Redesigning a minibinder against a (p)ppGpp synthetase

The target is (p)ppGpp synthetase I, SpoT/RelA, from Clostridium botulinum, possibly a single domain of it.

Target sequence: MGFTTIVKFNKEIKLEDIVVMAIYGEFNKTTGHCNIYYNVILIDKIKENKEEVQKQIDDFKEELKETVVNEGFLYTI

Starting binder: SPPPPRRIRPRAKAKDKKGQPLEIRVEVIIDRNGEIRPDADLYRDGRLAPQMIEIHAERDGNTLRIRVVARIDGEKIPVPFTVELEEEDN

Modelled complex:
């Protein structure tokens, strides 16, 4: 009698259909552990478009926060 | 010495809403303490799909039930399946 539920995610941050960064990680719905990792792919394009990239990152983290909080856990990332 | 962790790698095929094939590769590790650690990857057109994937693995005796729900292009694709665990004597 045991179970584990994991939400694994891989969000691509894009500028004009070009992937410049990826956000990876997982949220364990059973224990509340949540880990997030960033993979920088095209740093020069990120530097030239900081505001748009930051907005996409913030939008994703808000979605993740809602997921974590809706399961009854504290969002600490 | 403690037994090695058990590792189960079932594979499943599914289709998106357009009927396009998807390959789901699942790995479930049952560690030496009996903790269940599931993982899954979804492939579309031979490429790793960038998605949120929910993986639920539940052990009931000698049965491991695995449910994967992937969100691709805003659509949920559930893929349920069941795996029988092999008895270990070691």
């Amino acid at each position: 009698m045991g179970f584990t539920t994991i939400v694994k995610f891989n969000k691509e941050i894009k500028l004009e259909d070009i992937v410049v960064m990826a956000i990876y990680g997982e949220f364990n719905k059973t224990t509340g552990h949540c880990n997030i990792y960033y993979n920088v792919i095209l740093i020069d394009k990120i530097k030239e478009n900081k505001e748009e990239v930051q907005k996409q990152i913030d939008d994703f983290k808000e979605e993740l926060k809602e997921t974590v909080v809706n399961e009854g856990f504290l969002y600490t990332i | 010495s403690p037994p090695p962790p058990r590792r189960i790698r079932p594979r499943a095929k599914a289709k998106d809403k357009k009927g396009q094939p998807l390959e789901i590769r699942v790995e479930v590790i049952i560690d030496r303490n009996g903790e269940i650690r599931p993982d899954a990857d979804l492939y579309r057109d031979g490429r790793l799909a960038p998605q949120m994937i929910e993986i639920h693995a539940e052990r009931d005796g000698n049965t491991l039930r695995i449910r994967v729900v992937a969100r691709i292009d805003g659509e949920k694709i559930p893929v349920p399946f069941t795996v029988e665990l092999e008895e270990e004597d070691n």

All structures and outcomes here are computed, and none has been measured in the laboratory.

Q: Binder Pro38 rests on target Thr4 and Ile6, and Met52 on target Phe9, Phe60 and Glu63. What does p.Pro38Leu + p.Met52Tyr do?

A: Predicted affinity falls sharply, and no reliable binding mode emerges. Either bulkier side chain may crowd the interface.

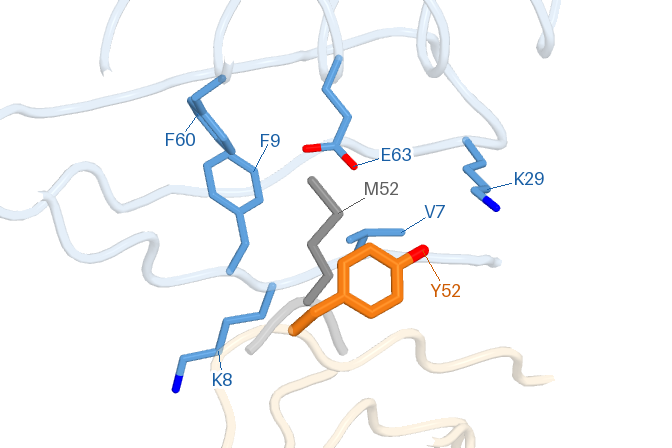
Binder p.Met52Tyr near target Phe9, Phe60 and Glu63, with the old side chain gray, the new one orange and target residues blue. Dashes in these pictures mark polar contacts in a single prediction; the text follows the consensus of the predictions, so the two can differ.

Q: Binder Asp39 forms a salt bridge with target Lys8, while Ala57 pairs backbones with target Thr4. How does p.Asp39Trp + p.Ala57Gly fare?

A: It is predicted to destabilize the complex severely, leaving the binder's placement uncertain. Tryptophan removes a complementary charge, and flexible glycine may loosen the strand.

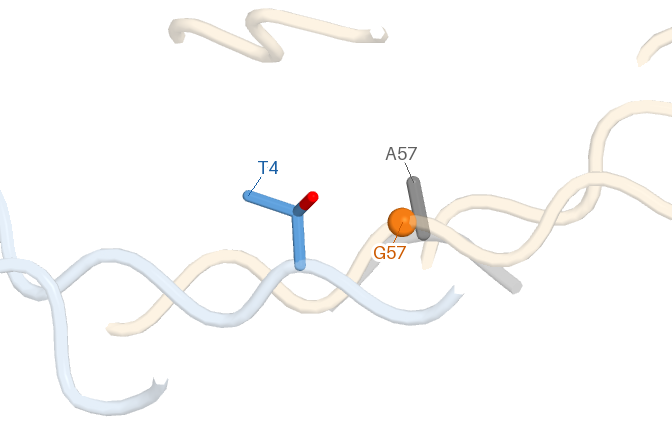
Binder p.Ala57Gly beside target Thr4.

Q: Binder Glu54 touches target Thr5 and Val7 and pairs with Lys29's charge; His56 contacts target Phe3 and hydrogen-bonds to Thr5. What follows from p.Glu54Thr + p.His56Asn?

A: The predicted effect is negative. Thr54 only grazes the target, and Asn56 keeps the Thr5 bond but loses Phe3. The shorter side chains probably cover too little surface.

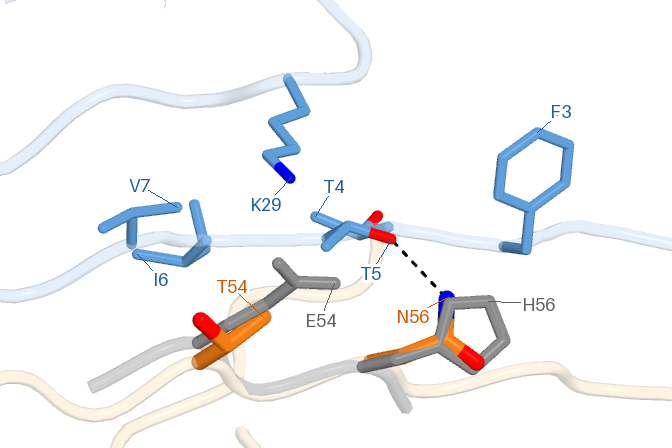
Binder p.Glu54Thr + p.His56Asn with target Phe3, Thr5, Val7 and Lys29.

Q: Binder Pro38 lies against target Thr4 and Ile6, and Asp41 makes a salt bridge to target Lys8. What about p.Pro38Asp + p.Asp41Ser?

A: The pair is predicted to be very harmful, with no trustworthy pose. A charge beside greasy Ile6 could be costly, as could the missing salt bridge.

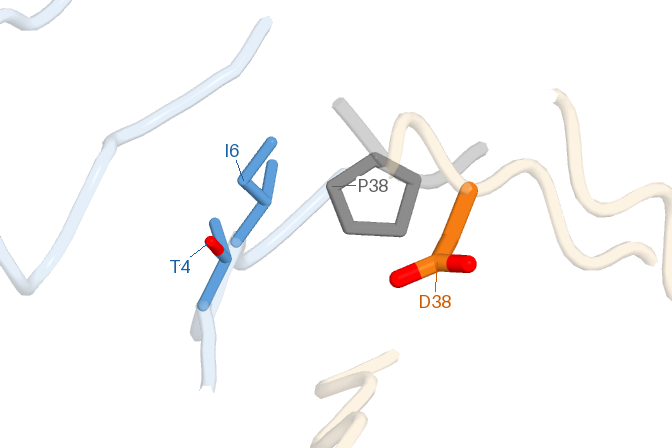
Binder p.Pro38Asp near target Thr4 and Ile6.

Q: Binder Ala40 has a backbone hydrogen bond to target Lys8, and Glu54 reaches target Thr5, Val7 and Lys29. Where does p.Ala40Arg + p.Glu54Asn lead?

A: Predicted affinity falls steeply, and the modelled docking becomes unreliable. Adding positive charge and removing negative charge may both be unwelcome near these lysines.

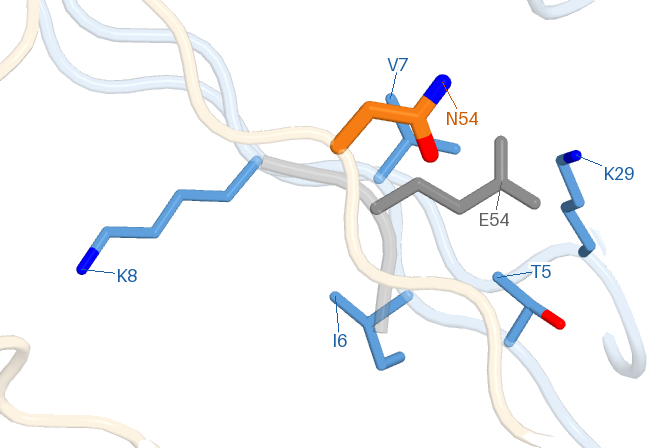
Binder p.Glu54Asn with target Thr5, Val7 and Lys29.

Q: Binder Ile53 and Arg59 bond backbone to backbone with target Lys8 and Gly2, respectively. What happens with p.Ile53Tyr + p.Arg59Val?

A: This mutant is predicted to destabilize the complex. Both bonds survive, Tyr53 leans on Lys8 and binder Ile36 gains target Phe3, while Glu54 leaves target Val7. These small shifts do not clearly explain the decline.

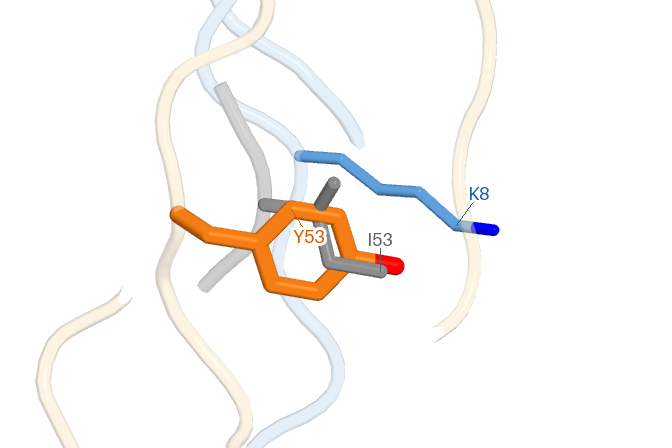
Binder p.Ile53Tyr beside target Lys8.

Q: Binder Ile53 pairs with target Lys8's backbone, next to Glu54 and its bridge to target Lys29. What comes of p.Ile53Glu + p.Glu54Tyr?

A: The predicted effect is strongly negative, and no convincing complex forms. Glutamate suits a strand less well than isoleucine, and tyrosine may fit poorly at 54.

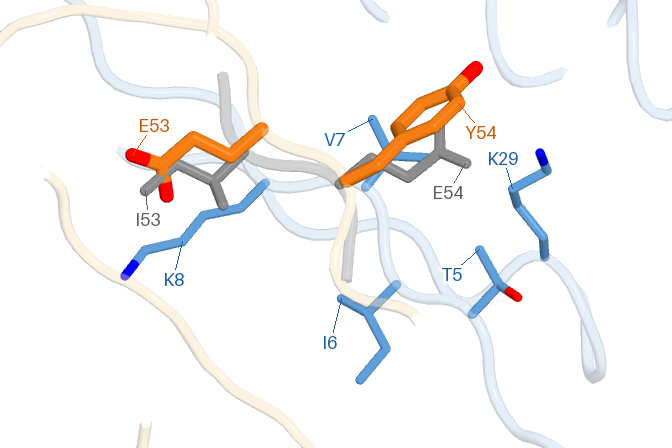
Binder p.Ile53Glu + p.Glu54Tyr near target Val7, Lys8 and Lys29.

Q: Binder loop residue Pro50 touches target Asn10 and Glu12, and His56 meets target Phe3 and Thr5. How does p.Pro50Leu + p.His56Lys compare?

A: Predicted affinity falls, and the pose is too uncertain to read. The loop may need proline's rigidity, or lysine may cover Phe3 poorly.

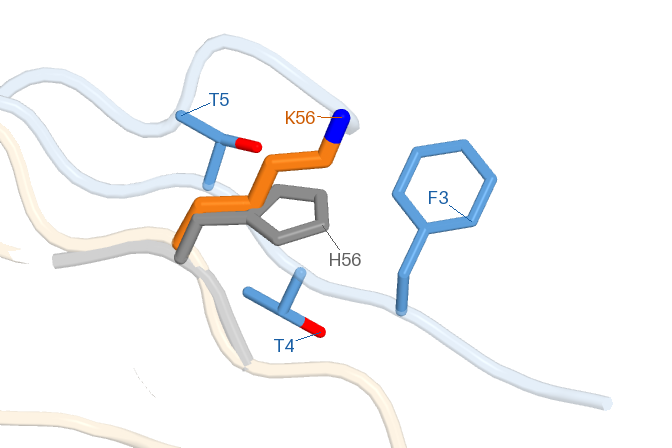
Binder p.His56Lys near target Phe3, Thr4 and Thr5.

Q: Binder Glu54 contacts target Thr5, Val7 and Lys29, and His56 target Phe3 and Thr5. What is the effect of p.Glu54Ile + p.His56Thr?

A: It is predicted to be harmless, with no clear gain, so the baseline stays. Ile54 meets target Val7, Thr67 and Glu71, Thr56 keeps Phe3, and binder Met52 adds target Leu64 and Thr67. New packing plausibly offsets the lost salt bridge and hydrogen bond.

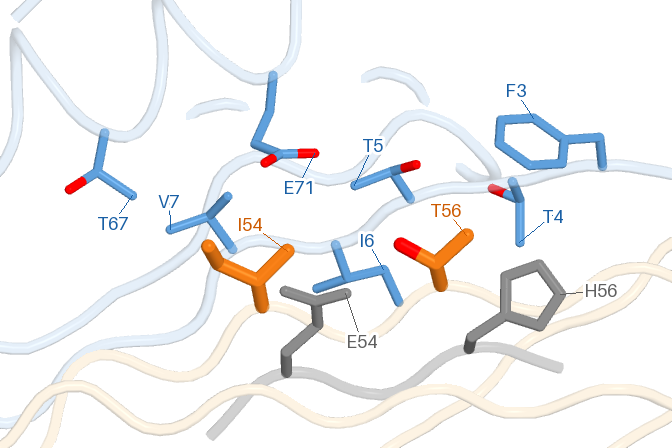
Binder p.Glu54Ile + p.His56Thr with target Phe3, Val7, Thr67 and Glu71.

Q: Neither binder Arg37, in a strand, nor Lys76, in a loop, touches the target consistently. What does p.Arg37Pro + p.Lys76Arg bring?

A: Predicted affinity falls dramatically, with no dependable pose. Proline lacks a backbone NH and may distort the strand carrying binder Ile36 and Pro38, making it the likelier cause.

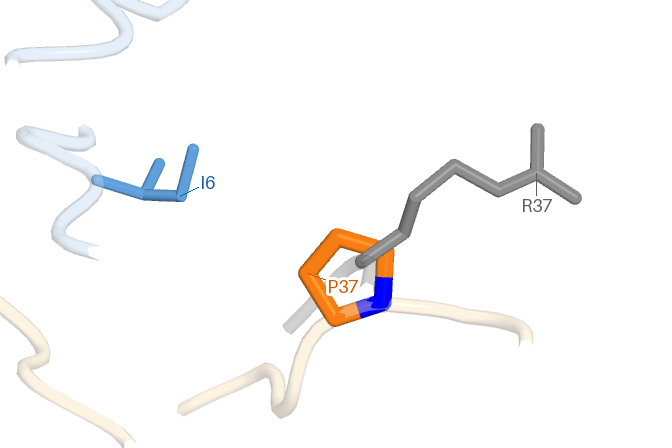
Binder p.Arg37Pro near target Ile6.

Q: Binder Pro10 has no lasting target contact, and Gln51 pairs backbones with target Asn10. What about p.Pro10Leu + p.Gln51Tyr?

A: The pair is predicted to stabilize the complex greatly, and becomes the baseline. Tyr51 keeps the backbone bond and lies against target Lys8, Phe9 and Asn10. Binder Asp41 gains a hydrogen bond to target Tyr24, although Met52 leaves target Phe60 and Glu63. The ring's packing probably helps, but Leu10, still without contacts, could contribute by steadying its own strand.

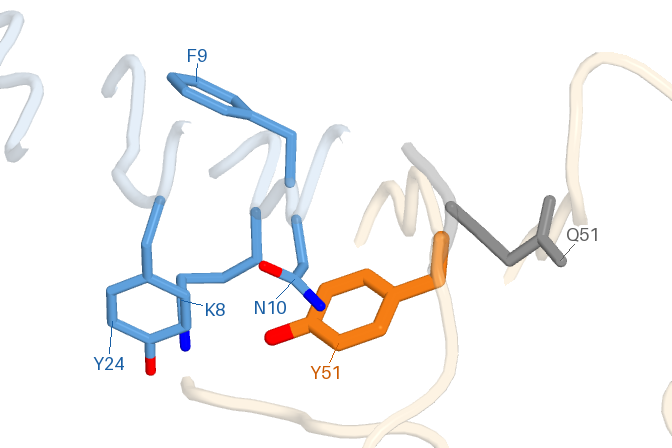
Binder p.Gln51Tyr with target Lys8, Phe9, Asn10 and Tyr24.

Q: Binder Met52 now touches target Val7, and Glu54 target Thr5, Val7 and Lys29. How does p.Met52Arg + p.Glu54Arg fare?

A: The predicted effect is heavily negative, and the binder finds no settled position. The arginines probably suit neither hydrophobic Val7 nor positive Lys29.

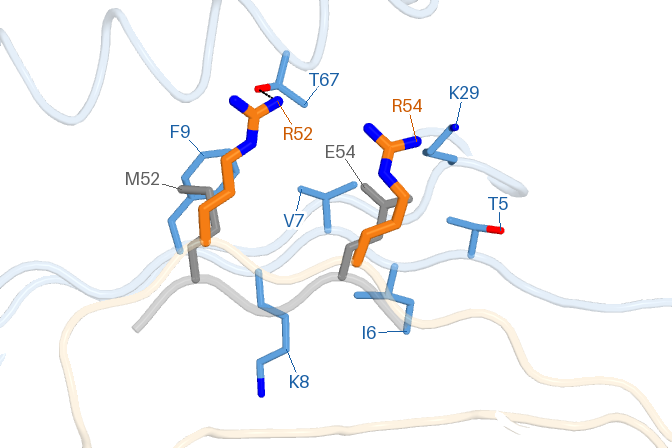
Binder p.Met52Arg + p.Glu54Arg near target Val7, Phe9 and Lys29.

Q: Binder Tyr51 covers target Lys8, Phe9 and Asn10, and Ile53 bonds to Lys8's backbone. What follows from p.Tyr51Leu + p.Ile53Tyr?

A: This mutant is predicted to be very harmful, and its pose is doubtful. Leucine may not replace a flat ring, though Tyr53 also appeared in an earlier decline.

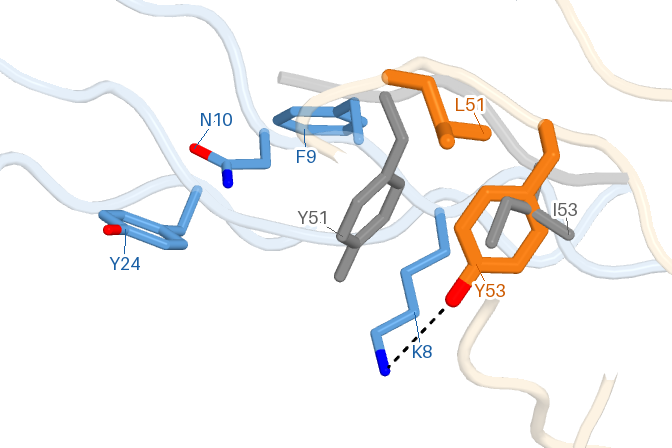
Binder p.Tyr51Leu + p.Ile53Tyr near target Lys8, Phe9, Asn10 and Tyr24.

Q: Binder Tyr51 lies along target Lys8 to Asn10, while Ile55 touches target Lys8 and pairs backbones with Ile6. What does p.Tyr51Phe + p.Ile55Val do?

A: Predicted affinity rises, and both changes enter the baseline. Phe51 retains the ring's contacts, suggesting the hydroxyl is dispensable. Val55 keeps its backbone bond but leaves Lys8, and binder Asp41 gains packing against target Tyr24 as Glu54 loses Val7. Either trimmed side chain might allow a closer fit.

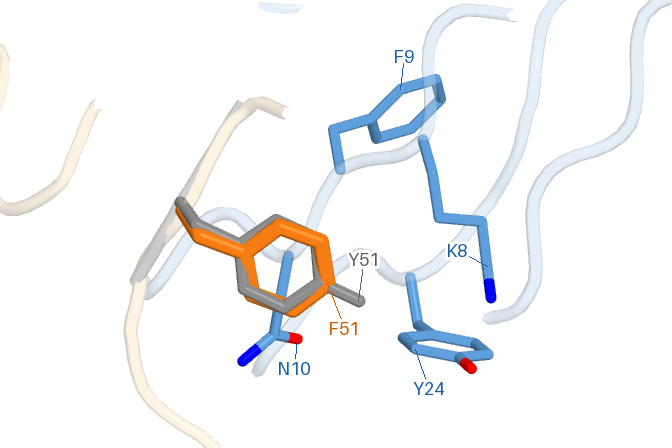
Binder p.Tyr51Phe with target Lys8, Phe9, Asn10 and Tyr24.

Q: Binder loop residue Asp45 makes no regular target contact, and Met52 rests on target Val7. What happens with p.Asp45Asn + p.Met52Gln?

A: Predicted affinity is essentially unchanged, and neither change is kept. Asn45 remains out of contact and Gln52 still touches Val7, so a flexible, uncharged side chain seems sufficient at 52.

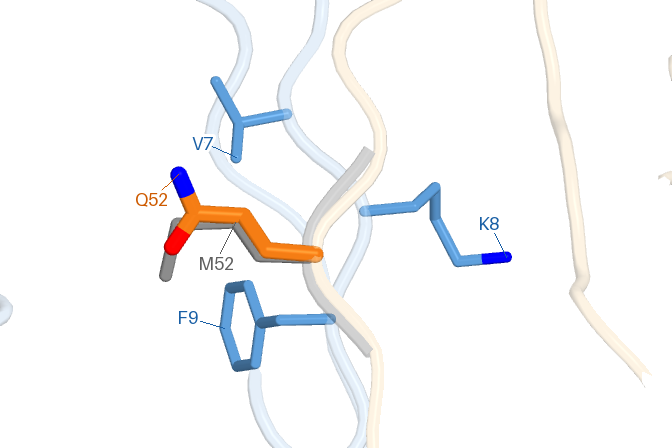
Binder p.Met52Gln beside target Val7, Lys8 and Phe9.

Q: Binder Asp41 holds target Lys8 by a salt bridge and Tyr24 by a hydrogen bond; Ile53 pairs with Lys8's backbone. Where does p.Asp41Tyr + p.Ile53Tyr lead?

A: It is predicted to destabilize the complex badly, leaving no credible pose. Losing the acid is a plausible cause, but Tyr53 again shares the suspicion.

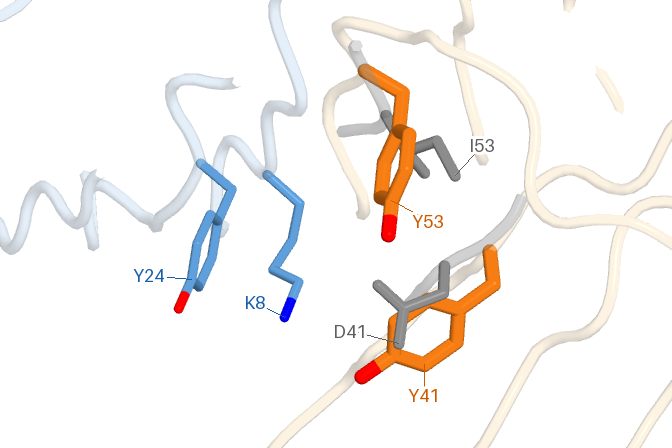
Binder p.Asp41Tyr + p.Ile53Tyr near target Lys8 and Tyr24.

Q: Binder Phe51 sits on target Lys8, Phe9 and Asn10, and Glu54 meets target Thr5 and Lys29. How does p.Phe51Tyr + p.Glu54Val compare?

A: Predicted affinity falls a long way. Tyr51 keeps the same contacts, while Val54 trades its partners for target Val7 and Glu71. Binder Met52 regains target Phe60 and Glu63, but Asp41 loses target Tyr24 and Ile36 its backbone bond to target Thr4. The binder may have shifted, though neither change can be blamed alone.

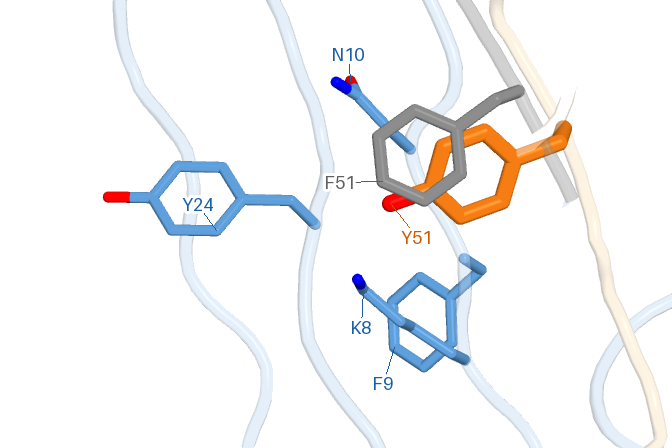
Binder p.Phe51Tyr with target Lys8, Phe9, Asn10 and Tyr24.

The best design overall carries p.Pro10Leu + p.Gln51Phe + p.Ile55Val. Its predicted affinity is far above the start's, and its interface is modelled with confidence.

Final binder: SPPPPRRIRLRAKAKDKKGQPLEIRVEVIIDRNGEIRPDADLYRDGRLAPFMIEVHAERDGNTLRIRVVARIDGEKIPVPFTVELEEEDN

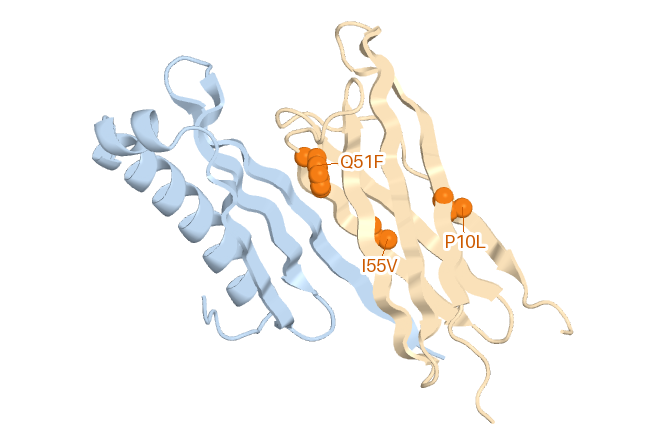
The final complex, with the target pale blue, the binder pale orange and side chains that differ from the start as orange spheres.

The predictions favor a binder that pairs strands with this target. Binder positions 51, 53, 55, 57 and 59 bond to the backbone of target Asn10, Lys8, Ile6, Thr4 and Gly2, supported by binder Ile36, Pro38 and Ala40 on another strand. They favor an aromatic ring at binder position 51, strand-friendly isoleucine at 53 and valine at 55, and acids at 39 and 41 facing target Lys8, with Asp41 also reaching Tyr24.

Methionine or glutamine serves at binder position 52. Glu54 and His56 suit target Lys29, Thr5 and Phe3, although isoleucine and threonine together match them in the starting design. Because every change was tested with a partner, the warnings are inferences: avoid added positive charge near the target's lysines, replacing Pro38, tyrosine at 53, and new proline or glycine in the binder's contacting strands.